# A nanobody against an Acidobacteriota cytochrome c

The surface this nanobody covered on cytochrome c from an Acidobacteriota bacterium was a methionine-rich patch of short helices and loops, bordered by polar side chains. Every structure and outcome here is a computational prediction, and none comes from an assay.

Target: MKRFAKASEFVFLTFLLATGWAGLSASSAQAKEPASTVFDAKCAMCHAKDGSGNTPMGKNMKVPDFRSKAVQSKSNADLATIIEKGKGMMPQYGSQFSKEEINDMVAYIRKLGAKK

Starting nanobody: QVKLQQSGGGLVQPGGSLRLSCAASESIFGRYAIGWYRQAPGNQRELVATIITGVNPGYADSVKGRFTISRDNAKNTVYLQMNNLEPGDTAVYYCNLYIEGPDGSSYEYWGQGTQVTVSS

Numbering runs sequentially along each chain, without an antibody scheme. At the start, the binder's Ile52, Tyr98 and Glu100 lay against target Met45, while its Ala33 and Tyr98 met target Met57. Framework Leu47 covered target Met61 and Met89, and framework Tyr37 hydrogen-bonded to target Asn60. CDR2 reached target Lys42 and the loop from Pro91 to Gln96. Mutations always refer to the binder, and each design was made from and compared with the parent, the best design up to that point.

## CDR1 and CDR3 along the target's helices

Arg31→Ile replaced a CDR1 arginine that hydrogen-bonded to the backbone of target Asp40. It was predicted to be strongly deleterious, leaving no reliable binding pose. Isoleucine cannot make that bond, and in this setting apparently offered too little in return.

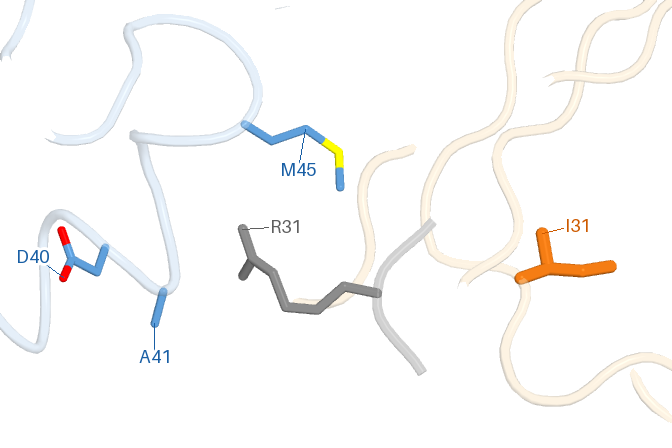
Arg31→Ile overlaid on the parent's pose near target Asp40, Ala41 and Met45, with the old side chain gray, the new one orange and target residues blue. Only one of the repeated predictions is pictured each time, with dashes for its possible hydrogen bonds; the description keeps to bonds found in a majority of the models.

Arg31→Ile/Tyr98→Glu/Ser106→Ile paired that mutation with two in CDR3, where Tyr98 had rested on target Met45, Pro56 and Met57, and Ser106 had no lasting contact. The combination was computed to be highly favorable and became the parent. Ile31 settled against target Ala41 and Met45, and Ile106 against Met45 and Pro56. Glu98 stayed on target Pro56 and Met57, adding a hydrogen bond to the Met57 backbone. Elsewhere, the binder's Glu100 formed a salt bridge with target Lys49, and its Glu108 met target Pro56. The isoleucines plausibly took over the tyrosine's nonpolar cover of Met45, though neither CDR3 mutation can be credited separately.

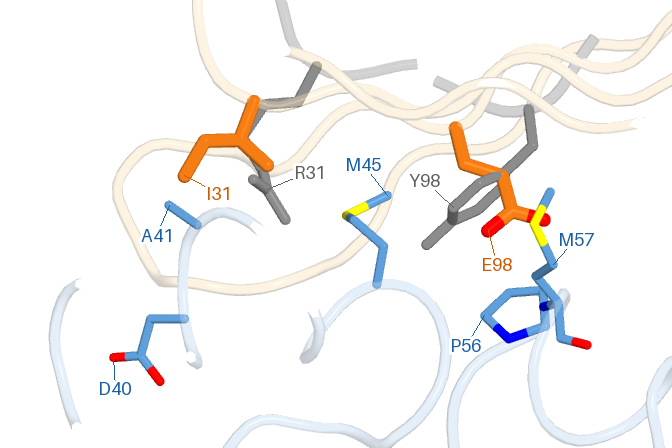
Tyr98→Glu and Arg31→Ile with target Asp40, Ala41, Met45, Pro56 and Met57.

## CDR2 and the surrounding loops

Ile52→Val/Val55→Leu/Tyr59→Ser changed three CDR2 residues. Ile52 had contacted target Met45, Val55 had nestled among target Lys42, Pro91 and Tyr93, and Tyr59 had grazed target Gly88 and Met89. The prediction was severely deleterious, with no dependable pose. Shortening one nonpolar contact while lengthening another may have spoiled the fit.

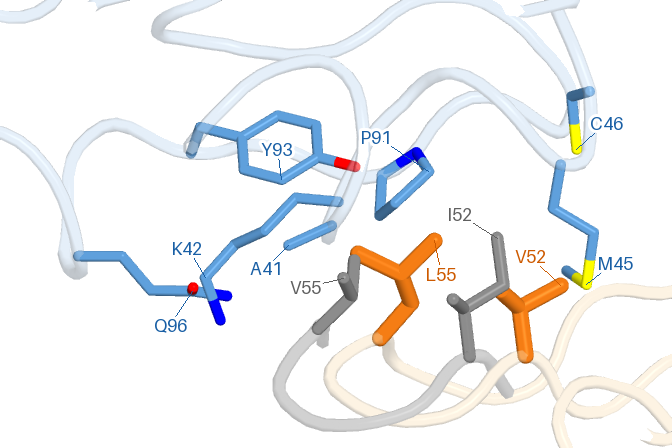
Val55→Leu and Ile52→Val among target Lys42, Met45, Pro91 and Tyr93.

In Gly58→Ser/Glu100→Leu, the glycine had brushed target Met89 and Pro91, and the glutamate had paired with target Lys49. This design was computed to be unfavorable. The nanobody adopted a different pose, with Ser58 just reaching target Arg110 and Ala114, and Leu100 just reaching target Asn103. Such faint contacts were probably poor substitutes for the original ones.

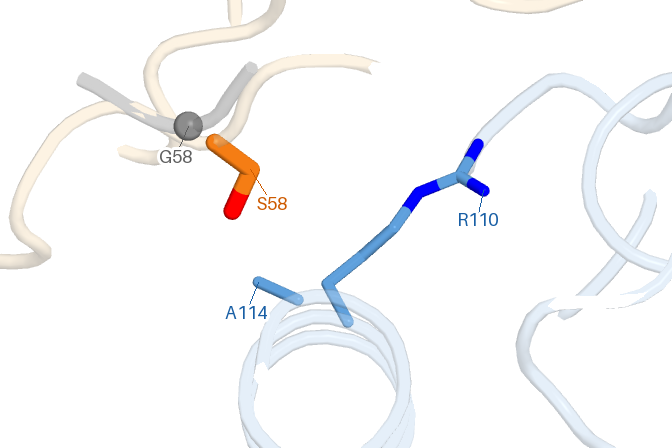
Gly58→Ser near target Arg110 and Ala114, with the parent overlaid on the new pose.

Tyr59→Leu altered only the residue skimming target Gly88 and Met89. It was predicted to be neutral, and the parent was kept. Leucine made the same light contacts, suggesting that the aromatic ring and hydroxyl contributed little there.

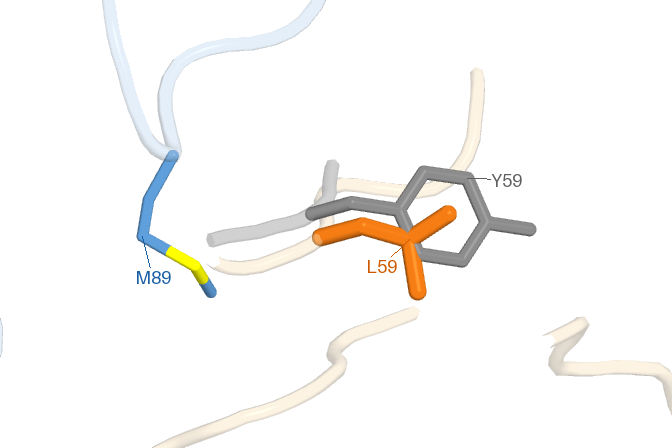
Tyr59→Leu beside target Met89.

Gly58→Ser, now alone, added a small side chain at the fringe of target Met89 and Pro91. The computed effect was strongly unfavorable, and no convincing complex emerged. So light a contact hardly explains this; perhaps the position needs glycine's backbone freedom or lacks room for a side chain.

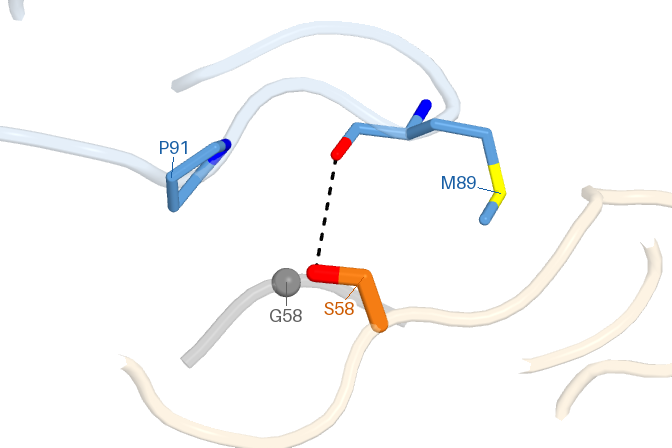
Gly58→Ser beside target Met89 and Pro91.

Gly35→Tyr/Val55→Leu/Tyr59→Phe involved a glycine marginally touching target Met57, the valine against target Lys42, Pro91 and Tyr93, and the tyrosine near target Gly88 and Met89. These mutations were predicted to be highly deleterious, and the pose became uncertain. Added bulk at binder position 35 or 55 seems a likelier cause than the missing hydroxyl, but they were not separated.

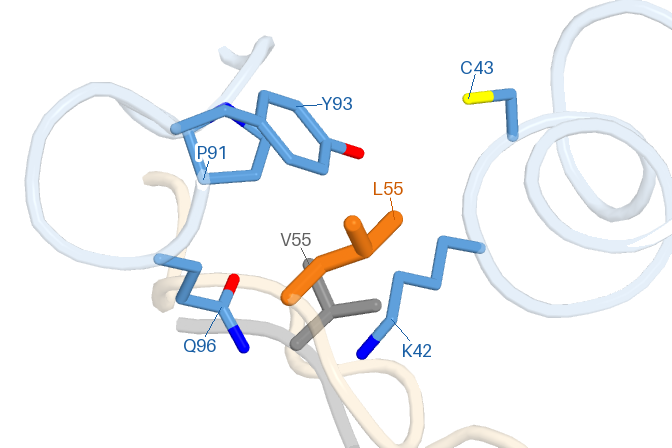
Val55→Leu overlaid on the parent's pose among target Lys42, Pro91 and Tyr93.

Phe29→Ser/Glu100→Leu changed a CDR1 residue with no persistent target contact, along with the salt-bridge partner of target Lys49. The pair was computed to be unfavorable. Ser29 stayed clear of the target and Leu100 leaned on Lys49, while the binder's Ile31 and Ile106 both came off target Met45. Losing the charge pair and that cover could account for the decline, as could a loosened CDR1.

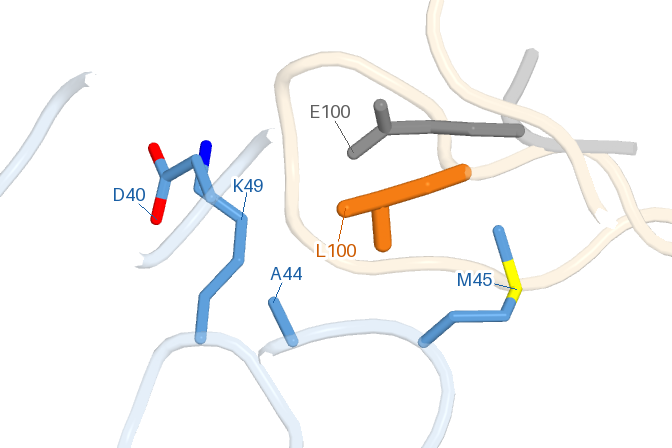
Glu100→Leu with target Asp40, Ala44, Met45 and Lys49.

Val55→Phe/Asn56→Gln/Ile106→Phe enlarged three interface residues. Val55 had sat against target Lys42, Pro91 and Tyr93, Asn56 had hydrogen-bonded to target Ser95 and the Gln92 backbone, and Ile106 had covered target Met45 and Pro56. A large deleterious effect was predicted, without a credible pose. The rings may have been too bulky, and glutamine's extra methylene could have displaced its amide.

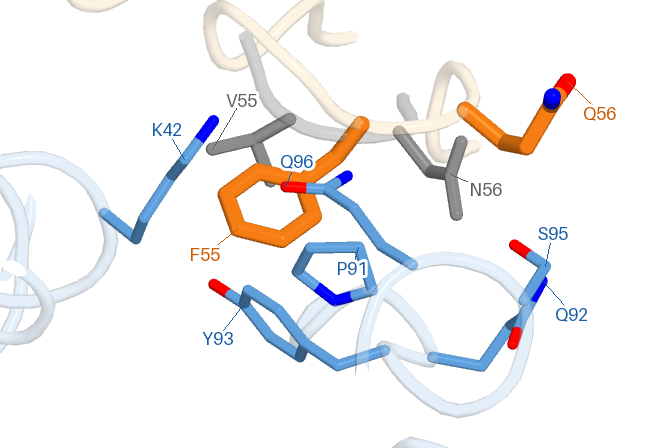
Val55→Phe and Asn56→Gln near target Lys42, Pro91, Gln92, Tyr93 and Ser95.

Gly58→Ser/Tyr59→Leu combined mutations at neighboring residues that had lightly met target Gly88, Met89 and Pro91. The result was computed to be very unfavorable, with no settled placement. Since the leucine alone had been neutral and the serine alone damaging, the serine was probably responsible.

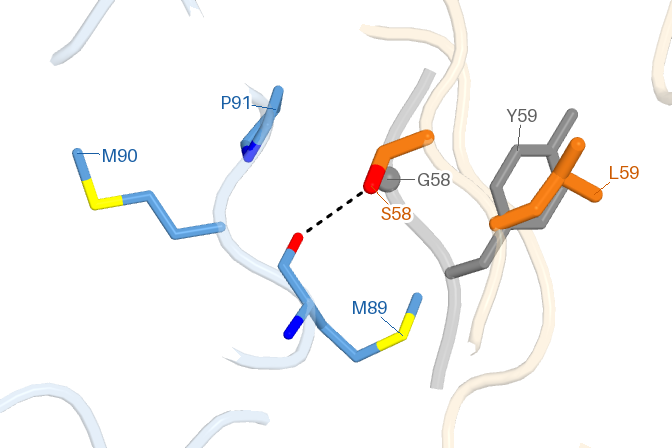
Gly58→Ser and Tyr59→Leu beside target Met89, Met90 and Pro91.

Tyr32→Asn/Tyr59→Gln exchanged two tyrosines for amides, the first at the edge of target Met45 and the second by target Gly88 and Met89. Predicted to be sharply deleterious, the design had no trustworthy pose. The slight contacts do not explain this, although Tyr32 may have supported CDR1 from within.

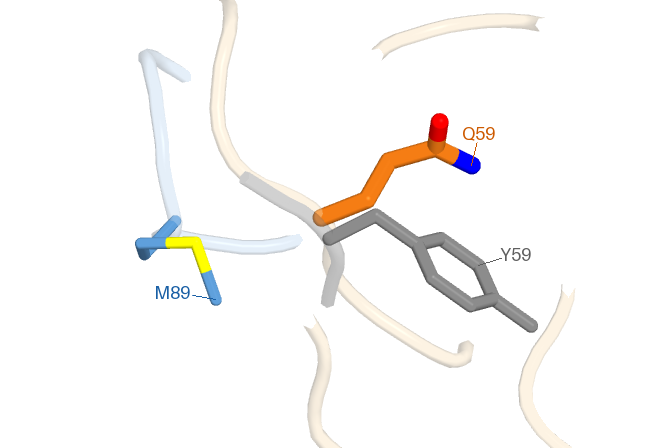
Tyr59→Gln beside target Met89.

Gly35→Asn/Thr50→Ile/Thr53→Phe replaced a glycine grazing target Met57, a threonine pressed against target Met89 and another grazing target Ala41. The computation found this strongly unfavorable and could not place the binder with confidence. Every new side chain was larger, so crowding is plausible, though no single culprit can be named.

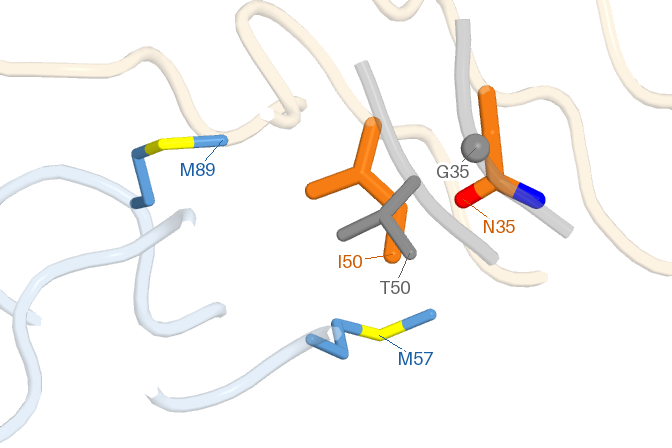
Thr50→Ile and Gly35→Asn near target Met57 and Met89.

## The polar rim, from Lys49 to Ser95

Glu100→Leu by itself removed the carboxylate facing target Lys49. It was predicted to be severely deleterious, and no reliable pose remained. The salt bridge presumably helped anchor this parent, although the same mutation had been less damaging alongside Phe29→Ser or Gly58→Ser.

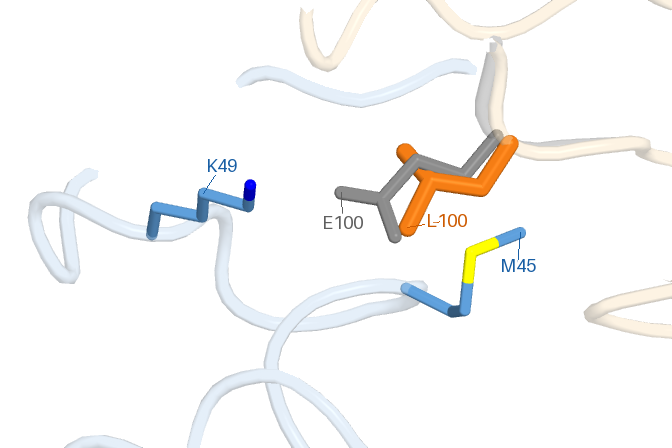
Glu100→Leu overlaid on the parent's pose near target Met45 and Lys49.

Asn56→Ile/Asn96→Pro replaced the CDR2 amide bonded to target Gln92 and Ser95, and an asparagine at the base of CDR3 that brushed target Met57. This was computed to be highly unfavorable, again without a well-defined complex. Isoleucine cannot supply those side-chain hydrogen bonds, and proline could have distorted the strand leading into CDR3.

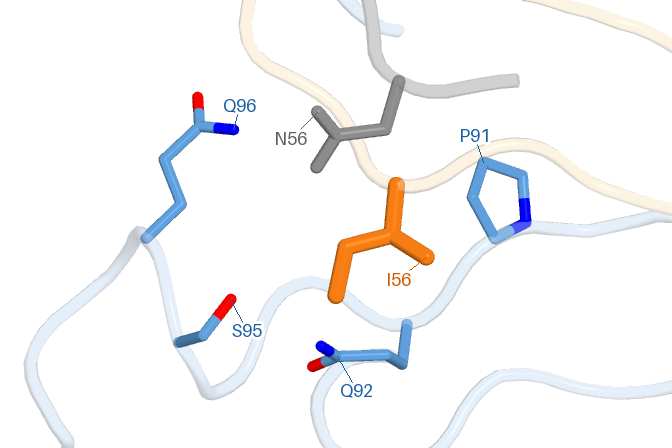
Asn56→Ile near target Pro91, Gln92, Ser95 and Gln96.

Ile52→Gly/Thr53→Leu removed a side chain lying on target Met45 and enlarged its neighbor at the margin of target Ala41. The predicted effect was strongly deleterious, with the binder's position unresolved. Glycine probably left a gap over the methionine that the adjacent leucine could not fill.

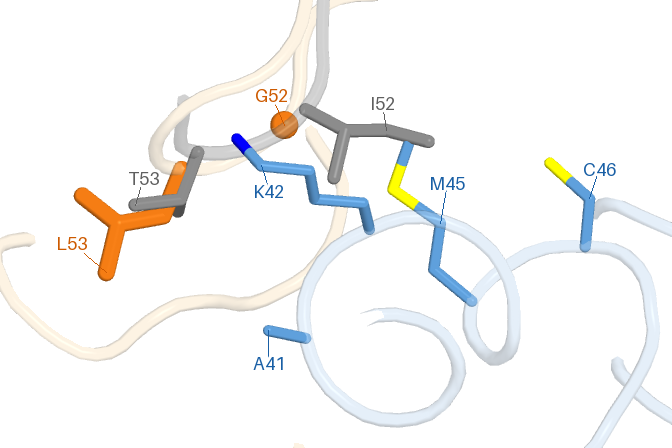
Ile52→Gly and Thr53→Leu near target Ala41, Lys42 and Met45.

Tyr59→Leu/Glu100→Leu brought together mutations at the tyrosine bordering target Gly88 and Met89 and the glutamate paired with target Lys49. The combination was predicted to be beneficial and became the parent. Leu59 kept the light contacts, and Leu100 lay against Lys49, presumably along its aliphatic stem. New backbone hydrogen bonds joined binder Pro102 to target Lys49 and binder Arg45 to target Asn60, although Ile31 and Ile106 left target Met45. A small shift in seating may have let these bonds compensate for the salt bridge. The gain belonged to the pair, since neither mutation had helped alone, and the contacts do not reveal how Leu59 enabled it.

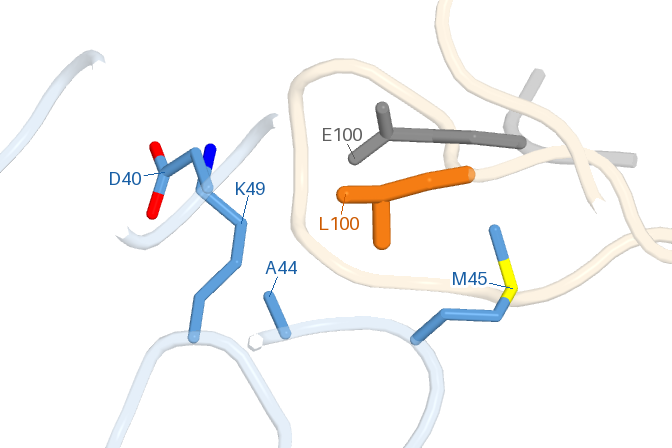
Glu100→Leu with target Asp40, Ala44, Met45 and Lys49.

## CDR1 and CDR3 over Met45 and Met57

Ile34→Met changed a CDR1 residue that had only glancing contact with target Met57. The mutation was computed to be favorable and was carried forward. Met34 itself made no stable target contact, but the binder's Ile31 and Ile106 returned to target Met45, while its Ala33 withdrew from Met45 and Met57. This position usually faces the nanobody core, so the effect was probably indirect, through repositioning of the loops.

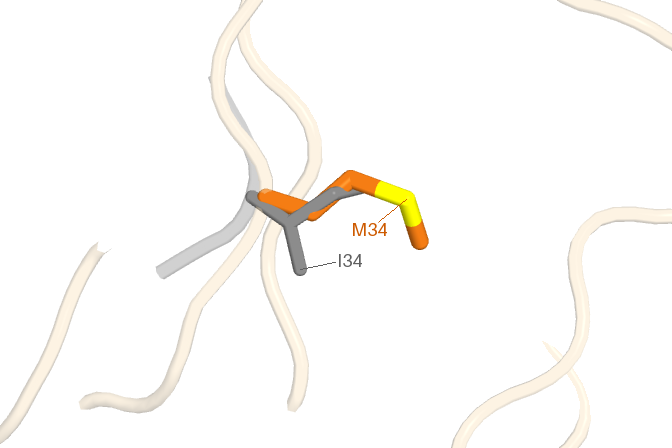
Ile34→Met with the parent overlaid on the new pose, with no target residue close enough to draw.

Gly30→Val added a branched side chain at a CDR1 position without regular target contact. It was predicted to be deleterious. Val30 also stayed off the target, but Ile31 and Ile106 lost target Met45, as binder Ala33 regained Met45 and Met57 and binder Val55 met target Pro91. This largely reversed the preceding rearrangement, perhaps because valine restricted the loop's backbone.

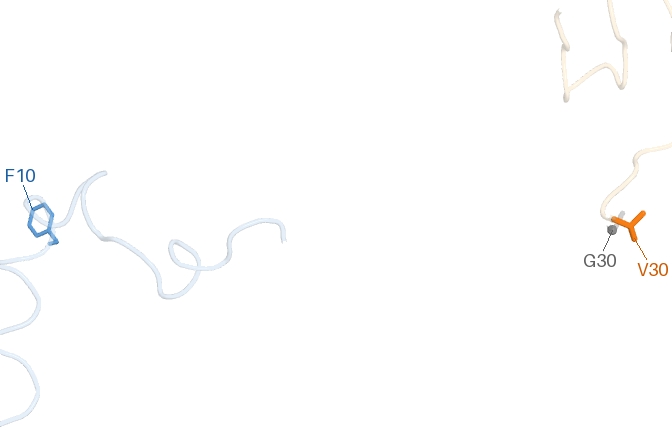
Gly30→Val with target Phe10.

Glu98→Leu put a purely nonpolar side chain where the glutamate had rested on target Pro56 and Met57. The change was computed to be strongly unfavorable and left no convincing pose. Hydrophobicity alone evidently did not suit this spot. Tyrosine and glutamate, both accommodated here, have polar tips, which may matter beside the target's backbone.

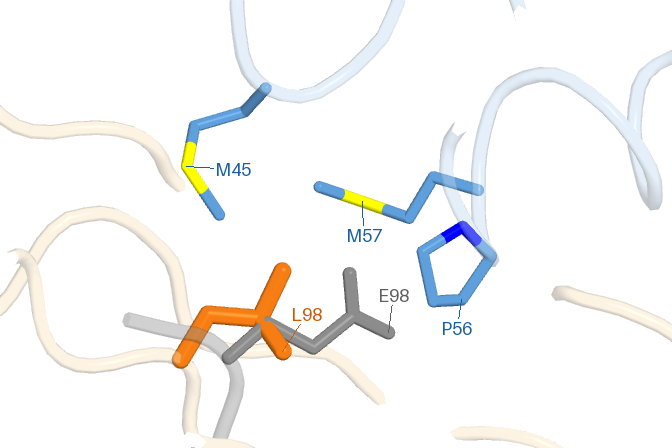
Glu98→Leu overlaid on the parent's pose near target Met45, Pro56 and Met57.

## The assembled interface

The best design overall was the one that introduced Met34, carrying Arg31→Ile/Ile34→Met/Tyr59→Leu/Tyr98→Glu/Glu100→Leu/Ser106→Ile. It was predicted to be far more favorable than the starting nanobody, with a confidently modelled interface.

Final nanobody: QVKLQQSGGGLVQPGGSLRLSCAASESIFGIYAMGWYRQAPGNQRELVATIITGVNPGLADSVKGRFTISRDNAKNTVYLQMNNLEPGDTAVYYCNLEILGPDGSIYEYWGQGTQVTVSS

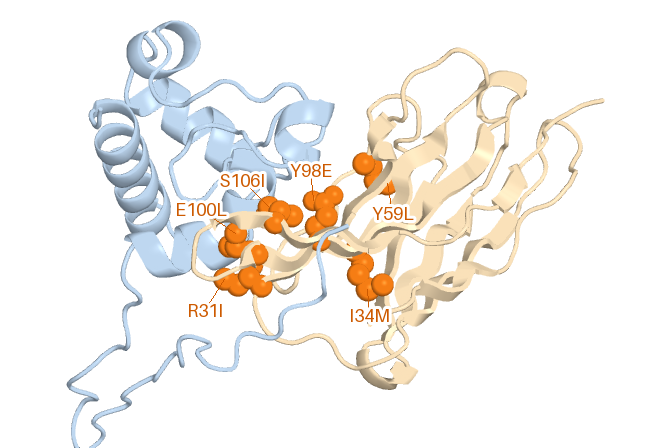
The final complex, with the target pale blue, the binder pale orange and the side chains that differ from the start as orange spheres.

The predictions favored aliphatic cover for target Met45, supplied by binder Ile31, Ile52 and Ile106, and polar-tipped Glu98 against target Pro56 and Met57. Binder Leu47 and Thr50 completed the packing on Met57, with Leu47 also reaching target Met61 and Met89. In CDR2, the favored arrangement had compact Val55 against target Lys42 and Tyr93, and Asn56 bonded to target Gln92 and Ser95. Hydrogen bonds involving backbone atoms secured the rim, linking binder Gly54 to target Lys42, Pro102 to Lys49, Arg45 and Leu47 to Asn60, and Lys64 to Gly88.

Opposite target Lys49, the models favored either Glu100 or Leu100 accompanied by Leu59. Behind the interface, they preferred Met34 and the glycines at binder positions 30 and 58. They argued against leucine at position 98 and, more tentatively because those mutations came in groups, against shrinking Ile52, replacing Asn56 or adding bulk at positions 35, 53 and 55. Mutations were best judged in combination, since two that were predicted to be deleterious alone belonged to the final design.